# A nanobody against a Fibrobacter type I restriction enzyme R protein N-terminal domain-containing protein

Target sequence: MTHDTLFDPIRKKEVPATPEEHVRQVTVRYLLDVVKVPEHLIAVEFPLSSIDVKTADRVDIMVHNFRAGAPLDKPWLLVECKAPGEYTWPVLQQQLNKYLQILTPNYVMLALGDCVRYFELDSVTHRFKKIECLPVFG

Starting nanobody (numbered sequentially, not by an antibody scheme): EVQLVESGGGVVQPGGSLRLSCVASRIRVKGYVVAWYRQTPGNQRDWLATIYWPEYGFYADSVKGRFTVSRDNAKNTVYLQMNSLRPEDTALYYCRDWFGGYWGQGTLVTVSS

Predicted complex (target, then binder):
Amino acid sequence: MTHDTLFDPIRKKEVPATPEEHVRQVTVRYLLDVVKVPEHLIAVEFPLSSIDVKTADRVDIMVHNFRAGAPLDKPWLLVECKAPGEYTWPVLQQQLNKYLQILTPNYVMLALGDCVRYFELDSVTHRFKKIECLPVFG
Amino acid sequence: EVQLVESGGGVVQPGGSLRLSCVASRIRVKGYVVAWYRQTPGNQRDWLATIYWPEYGFYADSVKGRFTVSRDNAKNTVYLQMNSLRPEDTALYYCRDWFGGYWGQGTLVTVSS
Repeated sequence: MTHDTLFDPIRKKEVPATPEEHVRQVTVRYLLDVVKVPEHLIAVEFPLSSIDVKTADRVDIMVHNFRAGAPLDKPWLLVECKAPGEYTWPVLQQQLNKYLQILTPNYVMLALGDCVRYFELDSVTHRFKKIECLPVFG
Repeated sequence: EVQLVESGGGVVQPGGSLRLSCVASRIRVKGYVVAWYRQTPGNQRDWLATIYWPEYGFYADSVKGRFTVSRDNAKNTVYLQMNSLRPEDTALYYCRDWFGGYWGQGTLVTVSS
């Protein structure tokens, strides 16, 4: 099953090896090994209905904030994953705007097959600014 | 940080082949995602290909079928094999950590008779 599935270490199961799934799984590995995010704080395919019952949207990867009592709608990181040719910038922006109406993450990561973009929430302006990389978690 | 160094550029005739190397000096390329780009004077860098672990590659339409990415973990090296080269492939070629990093000097490929 090696080239038809990928093992997802967060969900503890084999998942179909679509182009987007390849992007999602290398991103999870990066979060664990490089950003040093604790495994229990990573959610894959997180249902936003857990926060707002009016939506069926799911977030590709979310990193919960580690502080005790941290609100569920204020995660540390929101990640959107796309394979090359599976997005346009206007559609991606519209999707992100929907998520950001519900979530207030410290960081946003766009894991796109041809590039990666990172953003940090400016606590003063409440706008996201582009940054070159994520900080080490903590 | 991640330091990736491109090499293997040169002059080849149309229809020829060339293999570029991308060597990681401070990190192992196993588990890393490397992307290749090229640039002509006065233009933005164009994405060409990305290699995911272990050998899963994405390719831009302009090079699909002619270019192949691969890796050799023992040498901490990613390769870009370029076949059926055309004059429009003449450019400065870069490799980069897909998750971010600085741009290197690049390696020049010239396709001309």

All structures here are computed, and every verdict on binding comes from judging those predicted interfaces, not from measurement.

## CDR2 and the helical face

Q: True or false: Y52->F + W53->L changes predicted binding very little from the starting design.

A: False; predicted binding improves, and this mutant becomes the current lead. The binder's F52 lies against target helix residues H22, V23 and V26 just as tyrosine did, so the hydroxyl seems dispensable on this largely nonpolar patch. Next door, W53 grazed target V26, while L53 grazes target H22. Such similar contacts do not explain the gain, and neither swap can take sole credit.

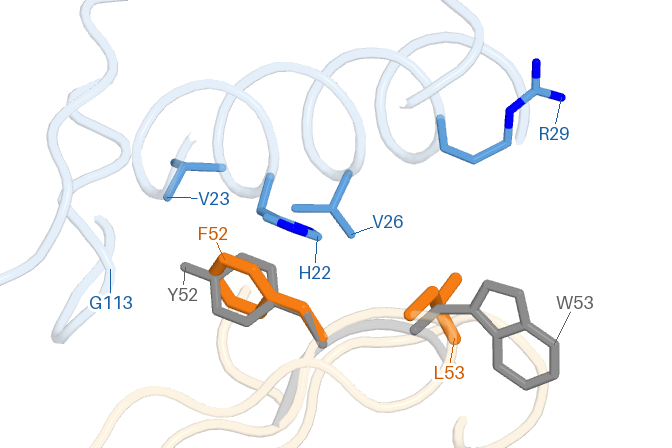
Y52->F + W53->L near target H22, V23 and V26, with old side chains gray, new ones orange and target residues blue. Each close-up shows one of several predicted models, with close polar atoms joined by dashes; the description keeps to bonds found in a majority of the models.

## The aromatic residues across the CDRs

Q: Is F58->W + W98->F predicted to bind less well than the current lead?

A: Yes, much weaker binding is predicted. In CDR2, W58 loses the contacts phenylalanine made with target V23 and G113. In CDR3, F98 stays on the target's G113–V116 stretch but gives up A111 and tryptophan's hydrogen bond to the G113 backbone. The binder's F52 also leaves target H22. Aromatic rings differ in shape and hydrogen bonding, so they need not be interchangeable.

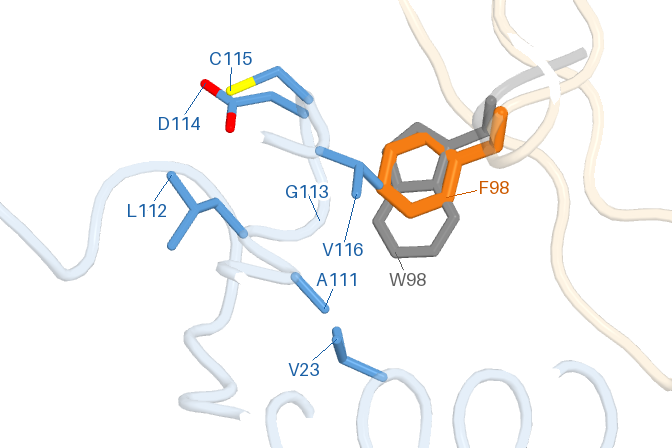
W98->F beside target A111, G113, D114, C115 and V116.

Q: Is F58->I + F99->E predicted to be harmful or helpful?

A: Harmful, apparently. The binder's I58 reaches only target P19 and P84. In CDR3, F99 lay across target V26, T27, Y30 and M109; glutamate packs against Y30 alone, though it hydrogen-bonds to Y30 and Y118. The binder's Y32 gains a hydrogen bond to target D33, but its T50 and W98 lose theirs to G113. The new polar contacts seem a poor trade.

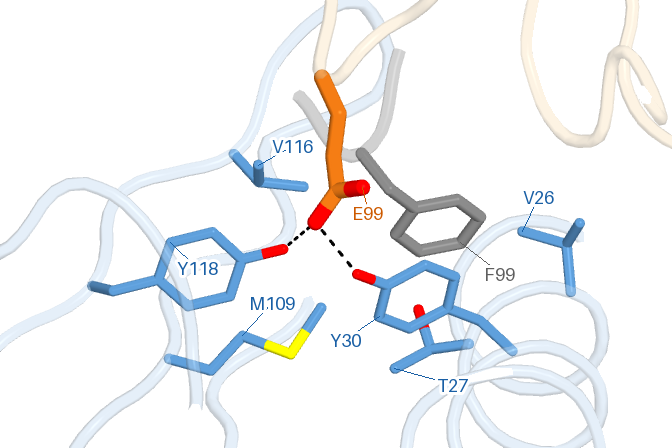
F99->E among target V26, T27, Y30, M109 and Y118.

Q: Is F58->L + F99->I deleterious to predicted binding?

A: Yes, severely. The binder's L58 keeps target P19 and P84 but loses V23, A83 and G113. Its I99 retains the backbone hydrogen bond to target Y118, yet packs only against Y30. Both side chains are still hydrophobic, which suggests that these sites also need the reach and flat face of a ring.

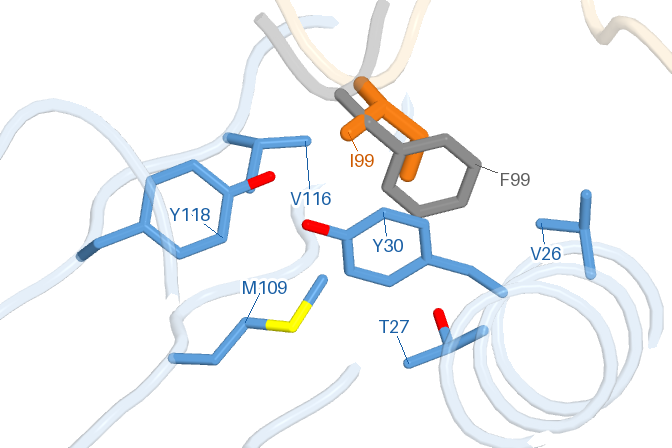
I99 in place of phenylalanine (F99->I), with target V26, T27, Y30, M109 and Y118.

Q: In your view, is V33->F + W98->I a predicted gain or a loss?

A: Seemingly a heavy loss. In CDR1, F33 touches target V26 as valine did, so its bulk wins no new partner. The binder's I98 only brushes target G113, D114 and V116, and has no side-chain donor to replace tryptophan's hydrogen bond. The pair does not reveal which swap costs more.

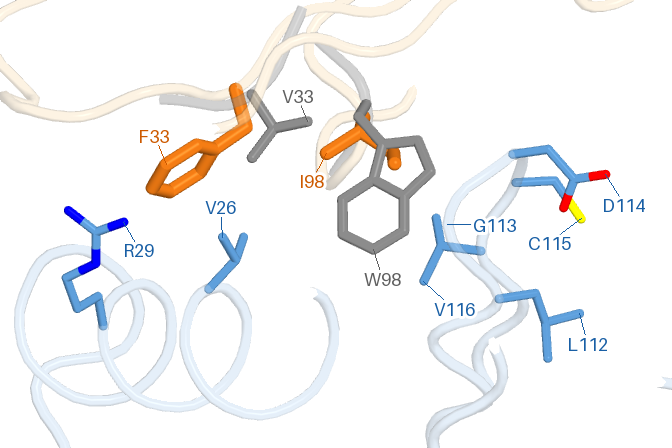
V33->F + W98->I, with target V26 and the L112–V116 stretch.

Q: True or false: next to the current lead, Y56->R + F58->Y makes little difference to predicted binding.

A: False; predicted binding deteriorates. In CDR2, R56 rests on target H22 as tyrosine did. The binder's Y58 adds only a hydroxyl, yet loses target V23, A83 and G113. That site may have little room for a polar tip, although the arginine's charge could also contribute.

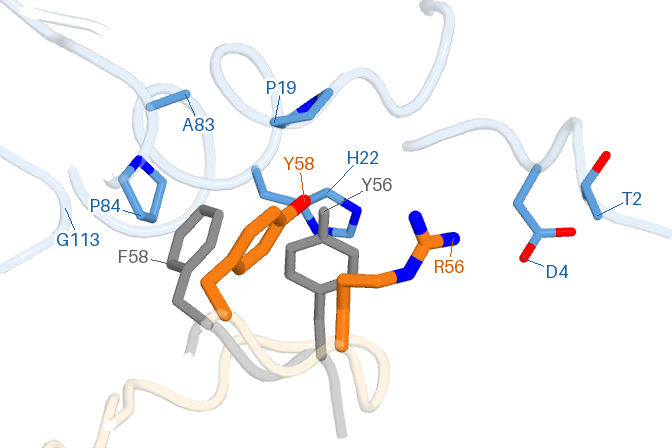
Y56->R + F58->Y near target P19, H22, A83 and P84.

Q: Would Y56->L + F99->M be expected to bind more weakly than the current lead?

A: Yes, far more weakly; the prediction cannot settle on a binding position. The swaps remove the binder's ring against target H22 and its ring across target V26, T27, Y30 and M109. Those flat surfaces may help seat the nanobody, but there are no reliable new contacts to inspect.

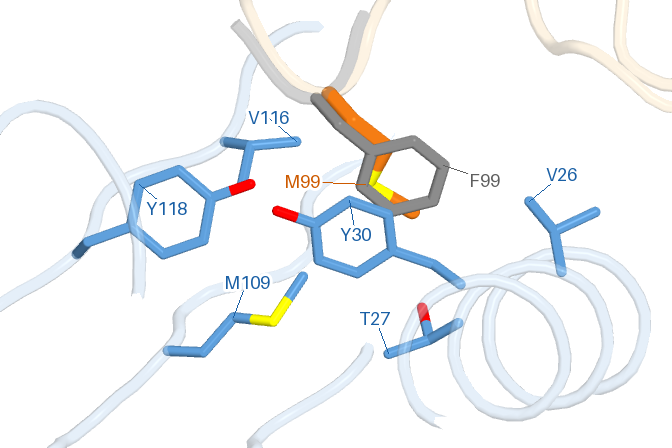
F99->M with target V26, T27, Y30 and M109.

Q: Does F58->S + F99->L help or harm the modelled binding?

A: It harms it greatly, apparently, and again no dependable arrangement emerges. Serine is small and polar, a poor substitute for the binder's F58 among the target's prolines, valine and alanine. Leucine is shorter than the binder's F99. Two broad nonpolar contacts are probably weakened at once.

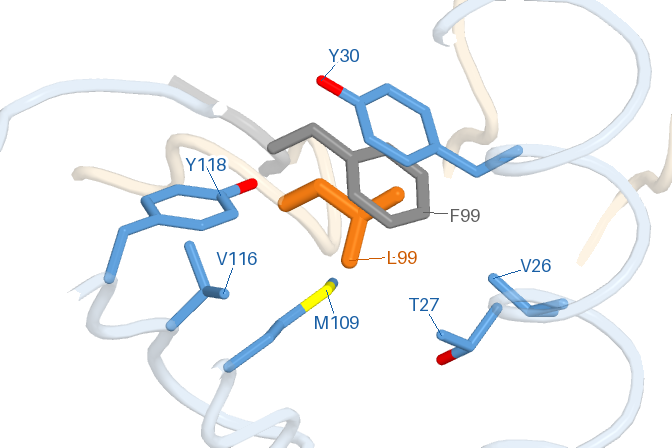
F99->L with target V26, Y30, M109 and Y118.

Q: Is Y56->R + F99->I expected to be deleterious?

A: Yes, strongly, and the nanobody's placement becomes uncertain. Each swap has appeared in another losing mutant that still docked. Together they remove the binder's rings from target H22 and from the patch around target Y30, perhaps leaving too little to fix its orientation.

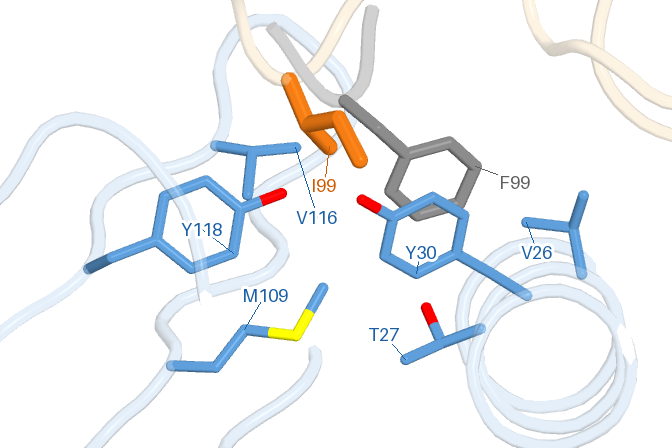
F99->I laid onto the earlier design's pose, near target V26, T27, Y30 and M109.

## The tip of CDR2

Q: Would you call L53->R + Y56->K a gain or a loss for predicted binding?

A: Seemingly a large loss. Where the binder's L53 skimmed target H22, R53 meets target R29, bringing positive charges together. Its K56 hardly reaches the H22 that tyrosine rested on, and its F58 loses target A83 and G113. Repulsion and looser packing are both plausible causes.

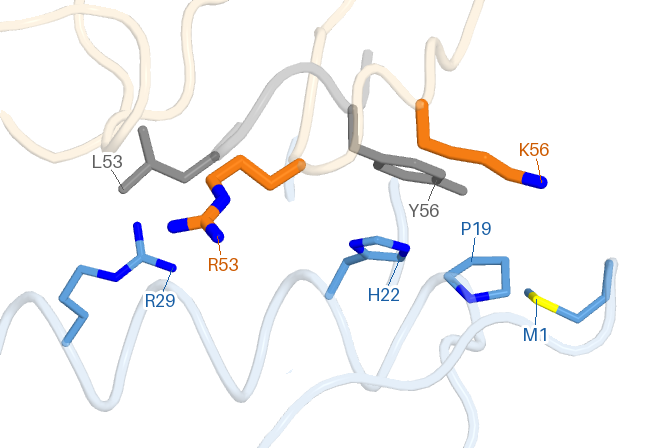
L53->R + Y56->K near target H22 and R29.

## CDR3 and the surrounding loops

Q: True or false: W98->I + G101->P leaves predicted binding about where the current lead has it.

A: False; predicted binding improves, and this mutant is now the current lead. The binder's I98 packs against target V116 alone, surrendering tryptophan's wider contacts and hydrogen bond. Its P101 just reaches target E132, where glycine had no steady partner. Elsewhere, binder F99 gains target V116 and L53 settles on H22, while F58 loses G113.

The contacts alone do not explain the gain. Proline restricts the backbone and may hold CDR3 in a useful shape. Since W98->I also appeared in a losing mutant, its effect has to be read alongside its companion swap.

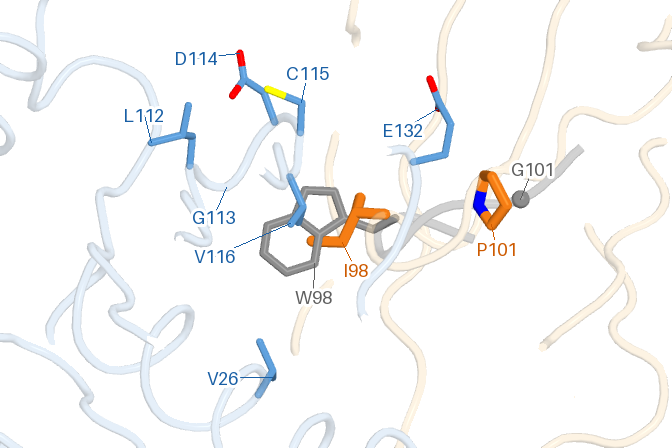
W98->I + G101->P with target G113, C115, V116 and E132.

Q: Is weaker binding predicted for Y56->F + P101->G than for the current lead?

A: Yes, far weaker binding is predicted. The binder's F56 still rests on target H22, while G101 loses the light touch on E132. Binder F52 and F58 gain target G113, and L53 loses H22. These modest changes hardly account for the drop. Both mutants pairing I98 with G101 fare badly, which fits a shaping role for proline, though the missing hydroxyl at 56 may matter too.

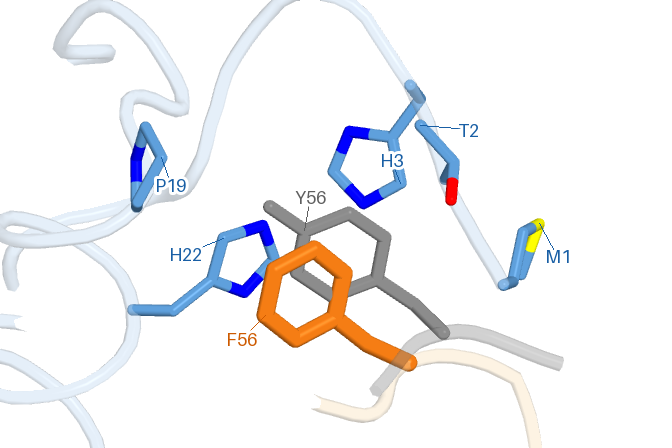
Y56->F beside target H3, P19 and H22.

Q: Is F99->M, on its own, predicted to be helpful or harmful?

A: Harmful, apparently. The binder's M99 keeps target Y30, M109 and the backbone hydrogen bond to Y118, but loses V26, T27 and V116. Binder F58 regains target G113, while L53 slips off H22. This lone swap is the clearest evidence for phenylalanine here: a flexible chain seems unable to span helix and strand as fully as the ring.

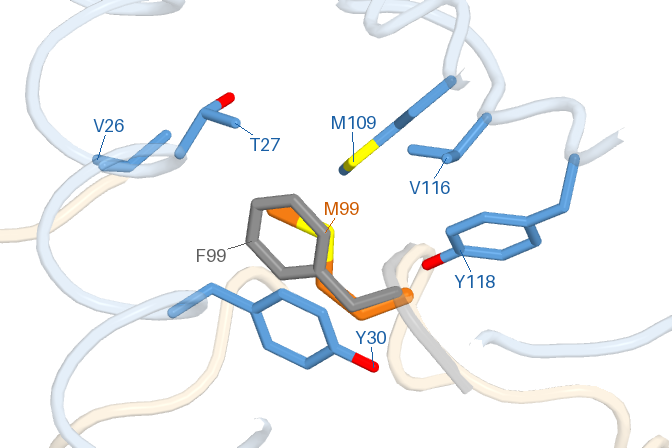
F99->M among target V26, T27, Y30, M109 and V116.

Q: Is L53->F + E55->D deleterious to the computed binding?

A: Yes, deleterious. In CDR2, leucine packed against target H22, whereas the larger F53 only skims it. Neither glutamate nor aspartate at binder position 55 has a steady partner. A poorer fit at 53 is possible, as is a change in loop shape, but the contacts say little.

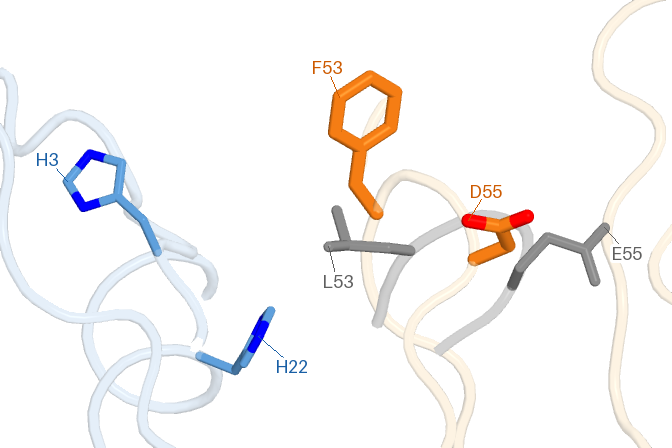
L53->F + E55->D near target H3 and H22.

Q: Would you judge G31->A + F99->L a predicted gain or a loss?

A: Seemingly a steep loss. In CDR1, A31 packs against target R29 and Y30, where glycine only grazed R29. The binder's L99 keeps target Y30 and the backbone bond to Y118, but abandons V26, T27, M109 and V116. The added methyl group probably cannot repay the missing ring.

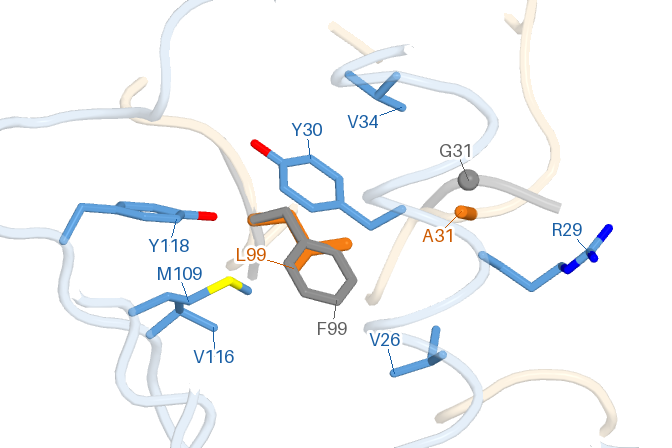
G31->A + F99->L with target V26, R29, Y30, M109 and V116.

## CDR1 and CDR2

Q: True or false: compared with the current lead, V33->A changes predicted binding very little.

A: False; predicted binding improves, making this mutant the current lead. The binder's A33 gives up valine's contact with target V26, and the nanobody shifts. Binder L53 leaves target H22, but Y32 now packs against target R29 and D33 and hydrogen-bonds to D33. Trimming the side chain may allow a better seating, so losing a contact can benefit the interface as a whole.

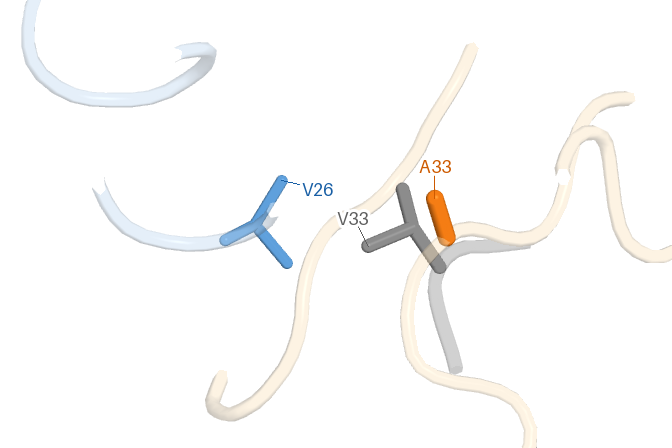
V33->A opposite target V26.

Q: Would Y32->S + F58->E be expected to bind less well than the current lead?

A: Yes, much weaker binding is predicted, with no trustworthy docked position. Serine is probably too short to reproduce the binder Y32's contacts with target R29, D33 and V34. Glutamate brings a charge to the nonpolar site that binder F58 filled among target P19, V23, A83 and P84. Either could be costly.

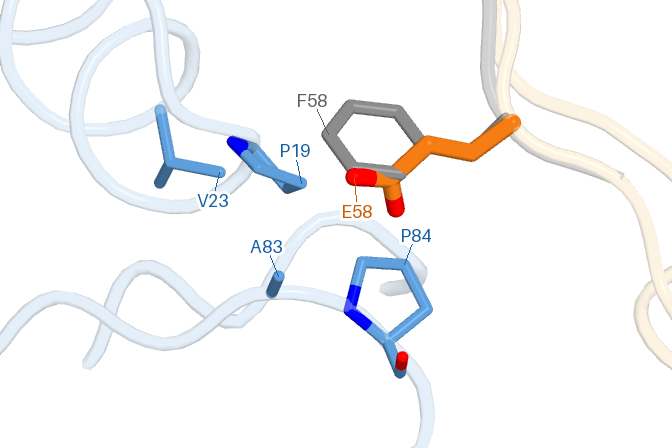
F58->E laid onto the earlier design's pose, with target P19, V23, A83 and P84.

Q: Is Y56->D + F58->L helpful or harmful in the prediction?

A: Very harmful, apparently. The binder's D56 keeps target H22, adds T2 and hydrogen-bonds to the H3 backbone, but L58 loses target V23 and A83. Binder A33, P54 and I98 pick up target V26, H3 and D114 respectively, while Y32 loses V34. The scattered additions seem not to make up for the lost rings.

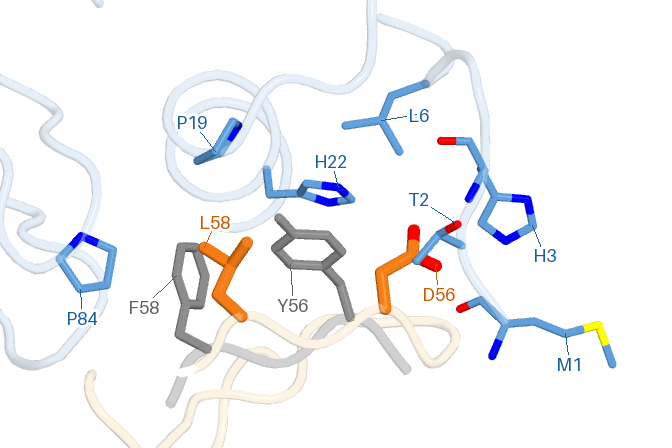
Y56->D + F58->L with target T2, H3, P19, H22 and P84.

## What this target wants from a binder

The best design carries V33->A + Y52->F + W53->L + W98->I + G101->P. It is predicted to bind far better than the starting nanobody, with a confidently modelled interface.

Final sequence: EVQLVESGGGVVQPGGSLRLSCVASRIRVKGYAVAWYRQTPGNQRDWLATIFLPEYGFYADSVKGRFTVSRDNAKNTVYLQMNSLRPEDTALYYCRDIFGPYWGQGTLVTVSS

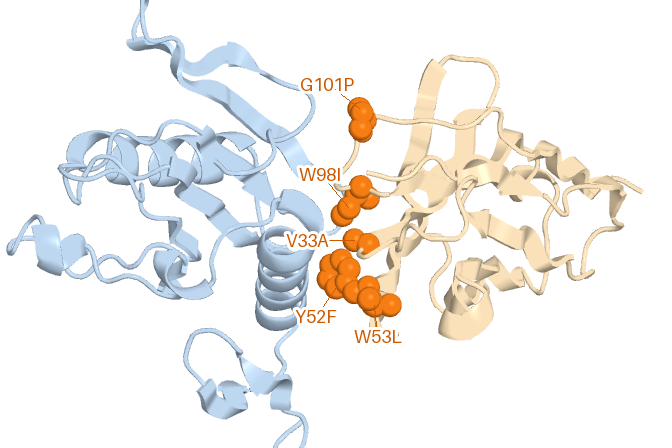
The whole final complex, with the target pale blue, the binder pale orange and side chains that differ from the start as orange spheres.

The predictions favor aromatic rings spread along the target's helical face. Binder F99 spans target V26, T27, Y30, M109 and V116, with a backbone hydrogen bond to Y118. Binder F58 covers target P19, V23, A83 and P84. Every mutant replacing either ring fares worse, although only F99 is tested alone. Binder F52 and Y56 meet target H22, with F52 extending to V23 and V26, and binder Y32 supplies both packing and a hydrogen bond at target D33.

Around these rings, the predictions favor small alanine at binder position 33, leucine at 53 alongside F52, and I98 against target C115 and V116 when accompanied by P101. The binder's Y37 and T50 hydrogen-bond to the backbone of target D114 and G113, and its W47 rests on target P84 and D114; these three persist but are untested.

The predictions argue against aliphatic or charged replacements at binder 58 and 99, even another aromatic at 58, and positive charge at 53 and 56, particularly close to target R29. They favor keeping the broad ring contacts over trading them for an extra hydrogen bond.